Side-chain edits in a minibinder against a uracil-DNA glycosylase-like protein

The target is a bacterial protein containing a uracil-DNA glycosylase-like domain. The site of interest combines a polar loop, short stretches of strand and a neighbouring helical surface rich in leucine.

Target sequence: MRVEHGFGPVWDAGSRVLVLGSVPSPKSREMRFYYGHPRNRFWPVMAAVFHDDGCLRECRDPDQIVGLRRDFALRHHMALWDVIESCDIDGASDASIRNAVPNDLSPIIMRSKIAHVFTTGAKAAQLYRKLCVPLLRAHGLDGMPMTQLPSTSPANAKADLPGLVEAYGCVARSVSQAS

Starting minibinder, 66 residues: MEALRLEVADEGDYYAITASLRDTKTGEIKAFAFWVKKSELKEKGISPDSPELKELVVRKYEELRR

Predicted complex (target, then binder):
């Protein structure tokens, strides 16, 4: 099945880091926002590392939680996107990704303060190196540092919440250092 | 679209092709990756190191954008 990202990056001119997944999960595409699966630990991890539970507030309207999470990312100078703009994929299996068109990260990097890329999982890191780095090189941006982080997906049963919080602490530190 | 540069990796039964392209209307640089079976290229008479591969890549990219 061919899928598209469909909802674009979260960023502004003040963004200092970019957190990059591979392709949005089916639930994230349904919600049209990042890490939307109820069991995905991304937002609990972000609340812990930034000491700000504003991304976890109960909301009656699903669009309200999207707004709160967008605002959370922007106030903490964290951009969100994925490597893949469109691809063929079987369900939620990242291993089945084929015929991939990547997002070009260069415009948001050039128009912001993004100085470090973090990937959520090994597949995102692999695809970033294969698909995004050649585009960055074409714009003179291939020196951008990248750190691979463990996936926050419930499918990553190896990682627990305390371990994820420890691993993702570098995101908050990078935001502080880039100020 | 105009294909500028191709990188071809041998991945067993497939070639993994990473391409840089120029949008001839806007001048923007684009990227594309796809996997093609070696047997499919052979059936079409296209060598992985030939200029005909650039034409295939452009057509594939344009099909996927529509």
């Amino acid at each position: 099945m061919r899928v598209e990202h469909g909802f674009g990056p979260v960023w502004d001119a003040g963004s200092r880091v970019l957190v990059l997944g591979s392709v949005p999960s089916p639930k994230s595409r349904e919600m049209r926002f990042y890490y939307g699966h109820p069991r995905n630990r991304f937002w609990p991890v972000m609340a812990a590392v930034f000491h700000d539970d504003g991304c976890l507030r109960e909301c009656r309207d699903p669009d309200q939680i999207v707004g709160l999470r967008r605002d959370f990312a922007l106030r903490h100078h964290m951009a969100l996107w994925d490597v893949i703009e469109s691809c063929d994929i079987d369900g939620a299996s990242d291993a089945s990704i084929r015929n991939a068109v990547p997002n070009d990260l260069s415009p948001i990097i050039m128009r912001s303060k993004i100085a470090h890329v973090f990937t959520t999982g090994a597949k995102a890191a692999q695809l970033y190196r294969k698909l995004c780095v050649p585009l960055l090189r074409a714009h003179g941006l291939d020196g951008m540092p990248m750190t691979q982080l463990p996936s926050t997906s419930p499918a990553n049963a190896k990682a627990d919440l305390p371990g994820l919080v420890e691993a993702y602490g570098c995101v908050a530190r990078s935001v502080s250092q880039a100020s | 679209m105009e294909a500028l540069r191709l990188e071809v990796a041998d991945e067993g039964d497939y070639y993994a092709i990473t391409a840089s392209l120029r949008d001839t209307k806007t001048g923007e640089i684009k990227a594309f990756a796809f996997w093609v079976k070696k047997s499919e290229l052979k059936e079409k008479g296209i060598s992985p190191d030939s200029p005909e591969l650039k034409e295939l890549v452009v057509r594939k990219y344009e099909e996927l954008r529509r």

On the target, the loop of Ile97, Arg98 and Asn99 leads into a strand carrying Ala100, Val101 and Pro102. Arg2 and Glu85 also lie in strands, while Leu127, Lys130, Leu131, Leu135 and Ala138 form the helical surface.

All structures and outcomes here are computed predictions, not measurements. Each variant makes one edit to the parent, the best binder so far, and only an edit that improves on it is carried forward.

1. The edit is Tyr14 to Glu, in the binder's second strand. The starting design cannot be placed reliably on the target, so the tyrosine's contacts are unknown. Predicted binding improves, and this variant becomes the parent. Glu14 forms a salt bridge with target Arg98, although the gain may owe more to removing the aromatic ring than to adding the charge.

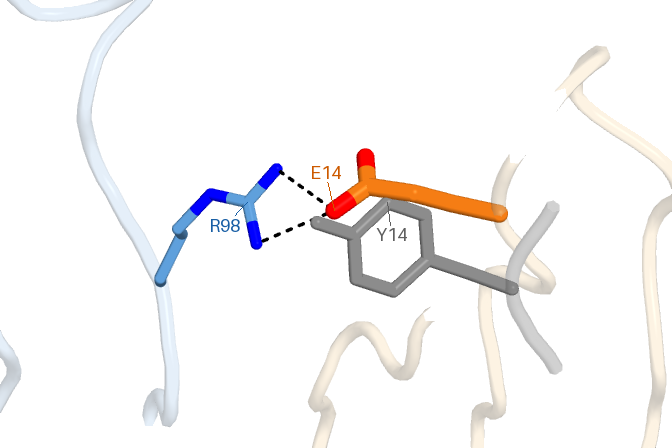
Tyr14 to Glu beside target Arg98, with the old side chain gray, the new one orange and the target residue blue. In every panel, a dashed line is a polar contact in that particular model; the discussion ignores those that don't recur across predictions.

2. Tyr61 to Glu, in the binder's second helix, replaces a ring that rests on target Val101. The predicted consequence is weakened binding, so Tyr61 stays. The variant has no dependable placement, plausibly because a carboxylate makes a poor cover for a hydrophobic valine.

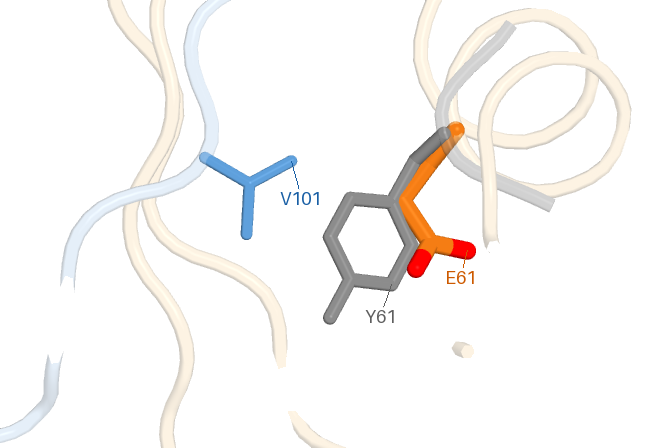
Tyr61 to Glu near target Val101, with the variant laid onto the parent's pose.

3. Ala33 to Leu falls in the binder's third strand, where the alanine touches target Leu131 and makes backbone-to-backbone hydrogen bonds with Asn99 and Ala100. Following this edit, the target is expected to be bound far better than by the parent, and Leu33 is kept. The partners are unchanged, so the likely explanation is that leucine fills the space against Leu131 more completely.

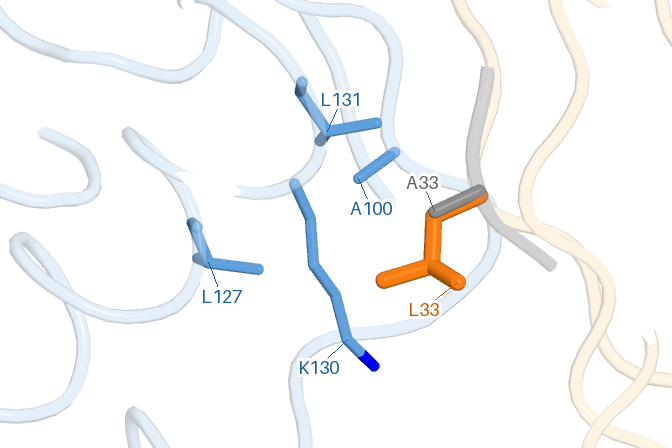
Ala33 to Leu among target Ala100, Leu127, Lys130 and Leu131.

4. Leu33 to Tyr puts a ring where the leucine meets target Leu131 and pairs with the backbone of Asn99 and Ala100. Modelled binding worsens sharply. No reliable complex emerges, which suggests that the long, rigid phenol does not fit beside the paired backbones.

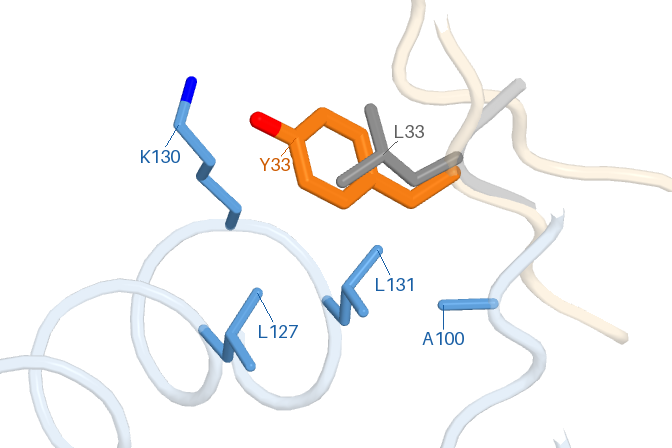
Leu33 to Tyr among target Ala100, Leu127, Lys130 and Leu131.

5. Leu64 to Asp changes a residue in the binder's second helix that lies against target Arg2. The computed result is greatly weakened binding. Asp64 keeps that contact and adds a salt bridge to Arg2, but it also sits close to target Asp88. Repulsion between the acids, along with aspartate's poor fit in helices, probably outweighs the new attraction.

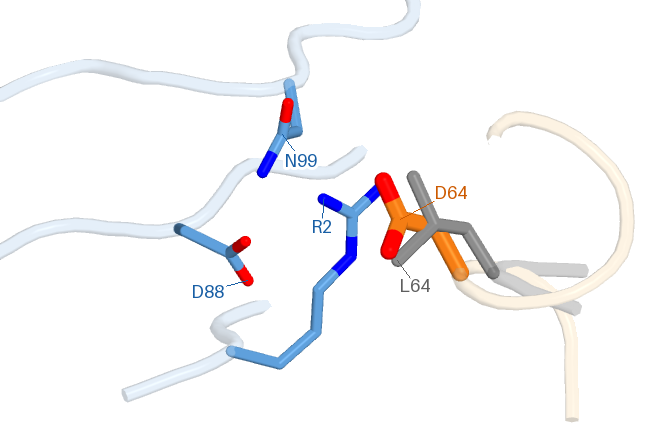
Leu64 to Asp with target Arg2, Asp88 and Asn99.

6. Ala31 to Ile enlarges a third-strand residue that nestles against target Pro102 and Leu131. After the edit, the target is predicted to be held less well than by the parent. Ile31 keeps both partners and reaches target Pro134 and Leu135, but binder Ile29 loses target Ala138. The extra bulk seems to displace the neighbouring part of the strand.

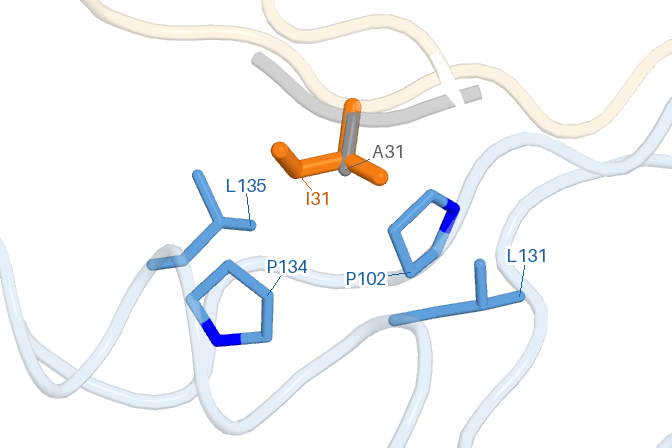
Ala31 to Ile with target Pro102, Leu131, Pro134 and Leu135.

7. Ser20 to Trp, in the second strand, replaces a serine that only grazes target Pro134. Predicted binding falls steeply. Trp20 leans on Pro134 and binder Leu33 gains target Lys130, yet binder Ile29 loses target Ala138 and binder Ala31 loses target Leu131. The indole may prop the sheet away from the helical surface.

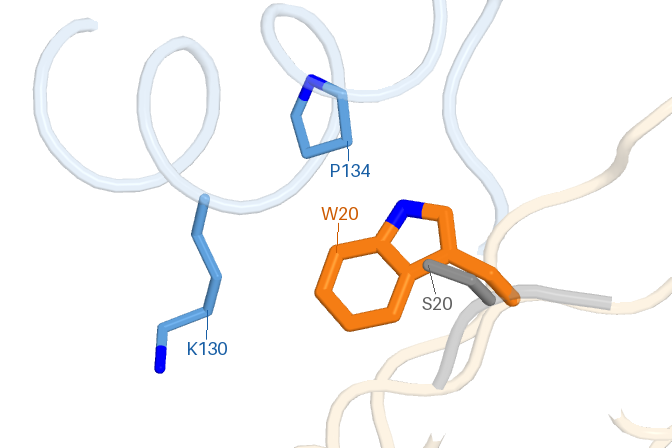
Ser20 to Trp near target Lys130 and Pro134.

8. Leu64 to Glu puts a longer acid in place of the leucine lying against target Arg2. The expected consequence is weakened binding. Glu64 touches target Arg2 and Asn99 and forms a salt bridge with the arginine, but it too approaches target Asp88. Its greater reach and better helix propensity may explain why it costs less than aspartate.

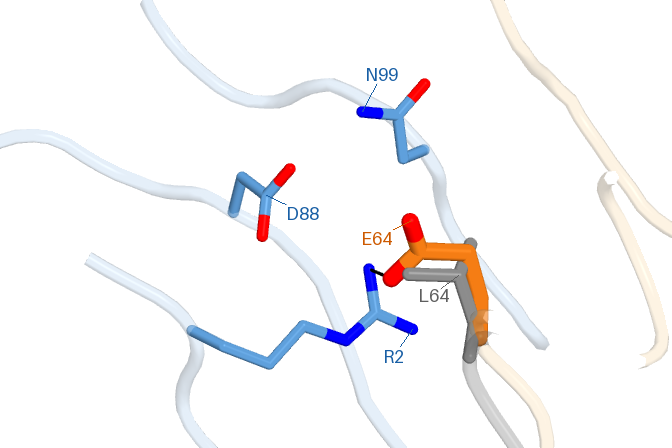
Leu64 to Glu with target Arg2, Asp88 and Asn99.

9. Thr18 to Arg lengthens a second-strand residue in marginal contact with target Lys130 and Leu131. With this edit, the target is modelled as bound far worse than by the parent. Arg18 lies against Lys130, and binder Ala31 loses target Leu131. A long positive side chain beside a lysine plausibly disturbs the hydrophobic packing nearby.

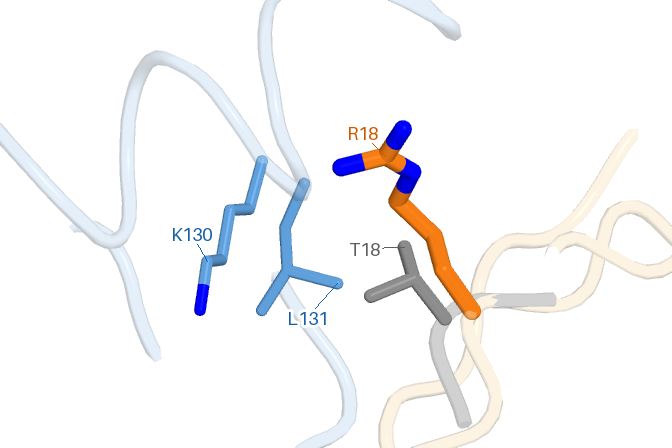
Thr18 to Arg beside target Lys130 and Leu131.

10. Leu33 to His exchanges the leucine that touches target Leu131, and pairs with the Asn99 and Ala100 backbone, for an imidazole. Computed binding becomes much worse. As with tyrosine, the binder cannot be positioned with confidence, suggesting that a flat, polar ring is a poor substitute for an aliphatic side chain here.

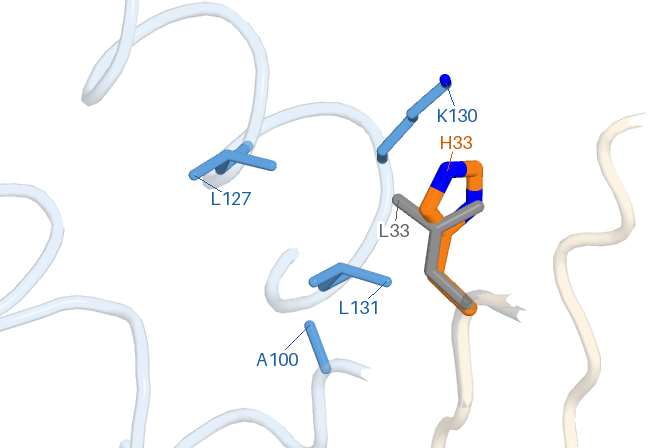
Leu33 to His among target Ala100, Leu127, Lys130 and Leu131.

11. Ala31 to Phe adds a phenyl ring to the methyl group that meets target Pro102 and Leu131. The predicted effect is severely weakened binding. There is no trustworthy complex to inspect, but crowding is a reasonable guess at a position where isoleucine is already unfavorable.

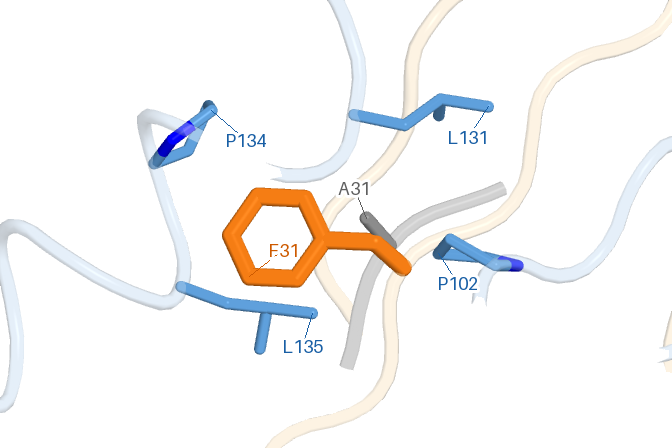
Ala31 to Phe with target Pro102, Leu131, Pro134 and Leu135.

12. Lys30 to Trp alters a third-strand residue that just brushes target Leu135. Following the edit, the target is expected to be bound far less well than by the parent. The binder's placement becomes uncertain, and the lysine's slight contact does not explain so large a loss.

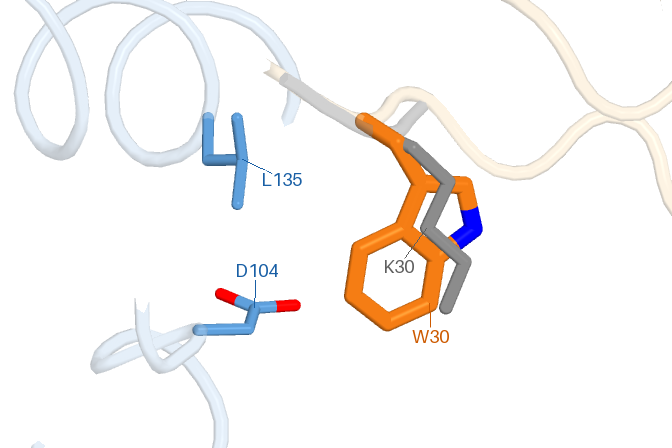
Lys30 to Trp near target Asp104 and Leu135.

13. Trp35 to Asn, also in the third strand, removes an indole that rests on target Arg98. Predicted binding improves greatly, and Asn35 joins Glu14 and Leu33 in the parent. Asn35 still touches Arg98 and adds hydrogen bonds with target Asn99, involving the backbone of each residue. Binder Phe32 and Leu33 both gain packing against target Ala100. The smaller polar side chain appears to let the strand settle closer to the target.

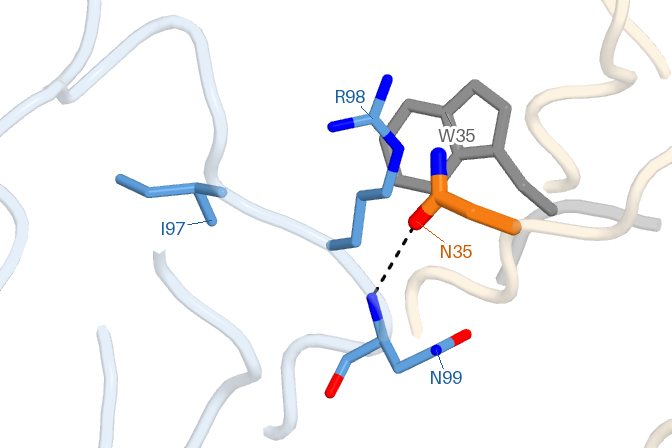
Trp35 to Asn beside target Ile97, Arg98 and Asn99.

14. Leu33 to Thr shortens the leucine, which now packs against target Ala100 and Leu131 while pairing with the backbone of Asn99 and Ala100. The modelled consequence is weakened binding. Thr33 keeps Leu131 and hydrogen bonds to both those backbones, but true backbone pairing survives only with Ala100. Binder Leu64 gains target Asn99, while binder Thr18, Ile29 and Ala31 lose target Lys130, Leu135 and Pro102, respectively. The hydroxyl may draw the strand into a poorer fit.

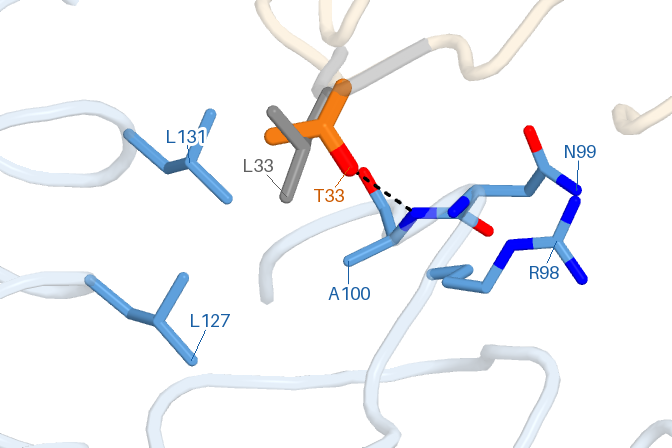
Leu33 to Thr among target Arg98, Asn99, Ala100, Leu127 and Leu131.

15. Leu64 to Phe offers target Arg2 an aromatic neighbour in place of the leucine. After this edit, the target is predicted to be bound worse than by the parent. Phe64 retains Arg2 and adds target Asn99, so the contacts alone do not account for the decline.

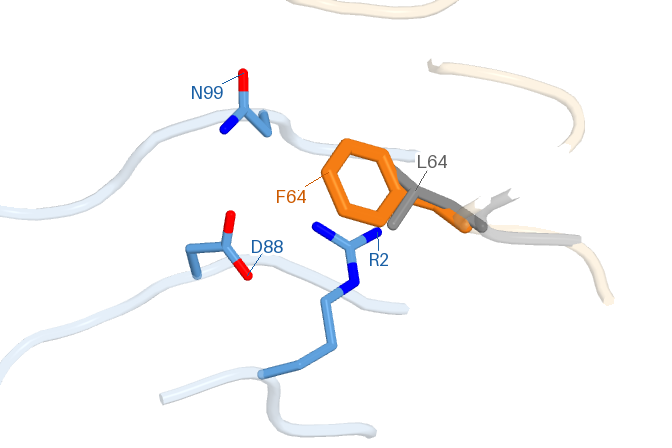
Leu64 to Phe with target Arg2, Asp88 and Asn99.

16. Glu14 to Thr removes the second-strand acid that forms a salt bridge with target Arg98. Computed binding holds at about the same level, and the parent keeps Glu14. Thr14 makes no consistent contact with the target. The salt bridge therefore looks dispensable in this parent, and the earlier gain here may have come mainly from losing tyrosine.

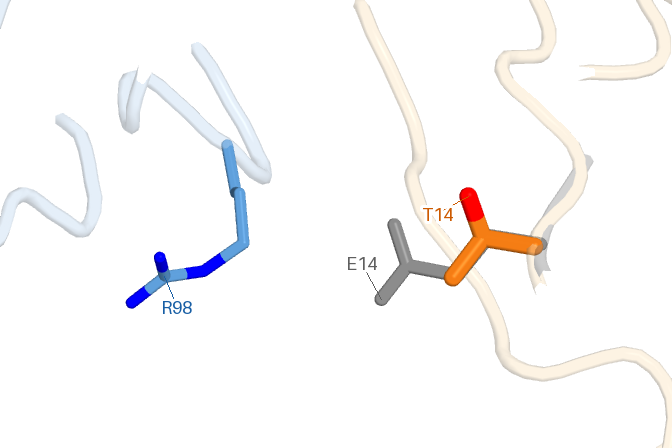
Glu14 to Thr beside target Arg98.

17. Ala31 to Phe is tried again, now in the parent carrying Asn35, where the alanine touches target Pro102, Leu131 and Leu135. The predicted consequence is weakened binding. Phe31 lies against target Pro134 and Leu135 but gives up Pro102 and Leu131, and binder Ile29 loses Leu135. The ring again seems too large for the space alanine occupies.

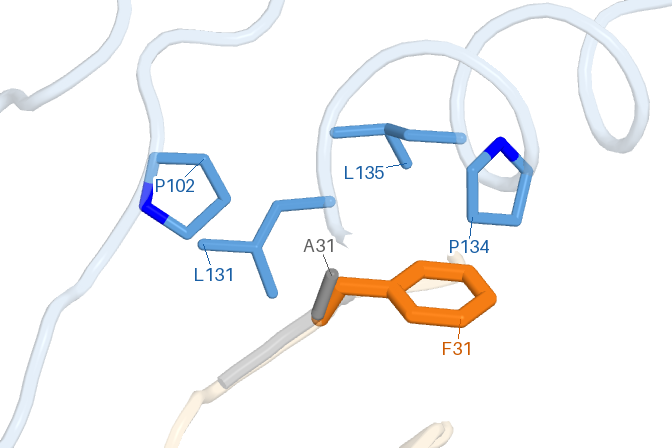
Ala31 to Phe with target Pro102, Leu131, Pro134 and Leu135.

The best design overall is variant 13, which combines Tyr14 to Glu, Ala33 to Leu and Trp35 to Asn. It is predicted to bind far better than the start, with a confidently modelled interface.

Its sequence: MEALRLEVADEGDEYAITASLRDTKTGEIKAFLFNVKKSELKEKGISPDSPELKELVVRKYEELRR

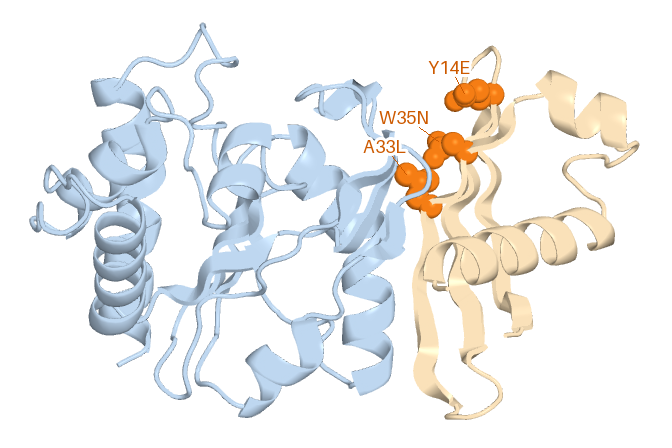
The whole final complex, with the target pale blue, the binder pale orange and the side chains that differ from the start as orange spheres.

The predictions favor a binder whose third strand pairs with the backbone of target Asn99 and Ala100, with side chains sized to preserve that close approach. Binder position 33 does best as leucine against target Leu131, ahead of alanine, threonine, histidine or tyrosine. Position 35 prefers a compact, hydrogen-bonding asparagine to tryptophan. Position 31 does best as alanine, which apparently leaves binder Ile29 free to reach target Leu135 and Ala138.

In the binder's second helix, the favored arrangement has an aromatic Tyr61 on target Val101 and an aliphatic Leu64 on target Arg2. Binder Arg65 forms a salt bridge with target Glu85, though no variant tests its value. Binder position 14 accepts glutamate or threonine about equally.

The predictions argue against bulky replacements at binder positions 18, 20, 30 and 31, acids at 61 or 64, and phenylalanine at 64. On this surface, an added contact or salt bridge is not expected to help when it comes with a like charge nearby or costs the packing of its neighbours.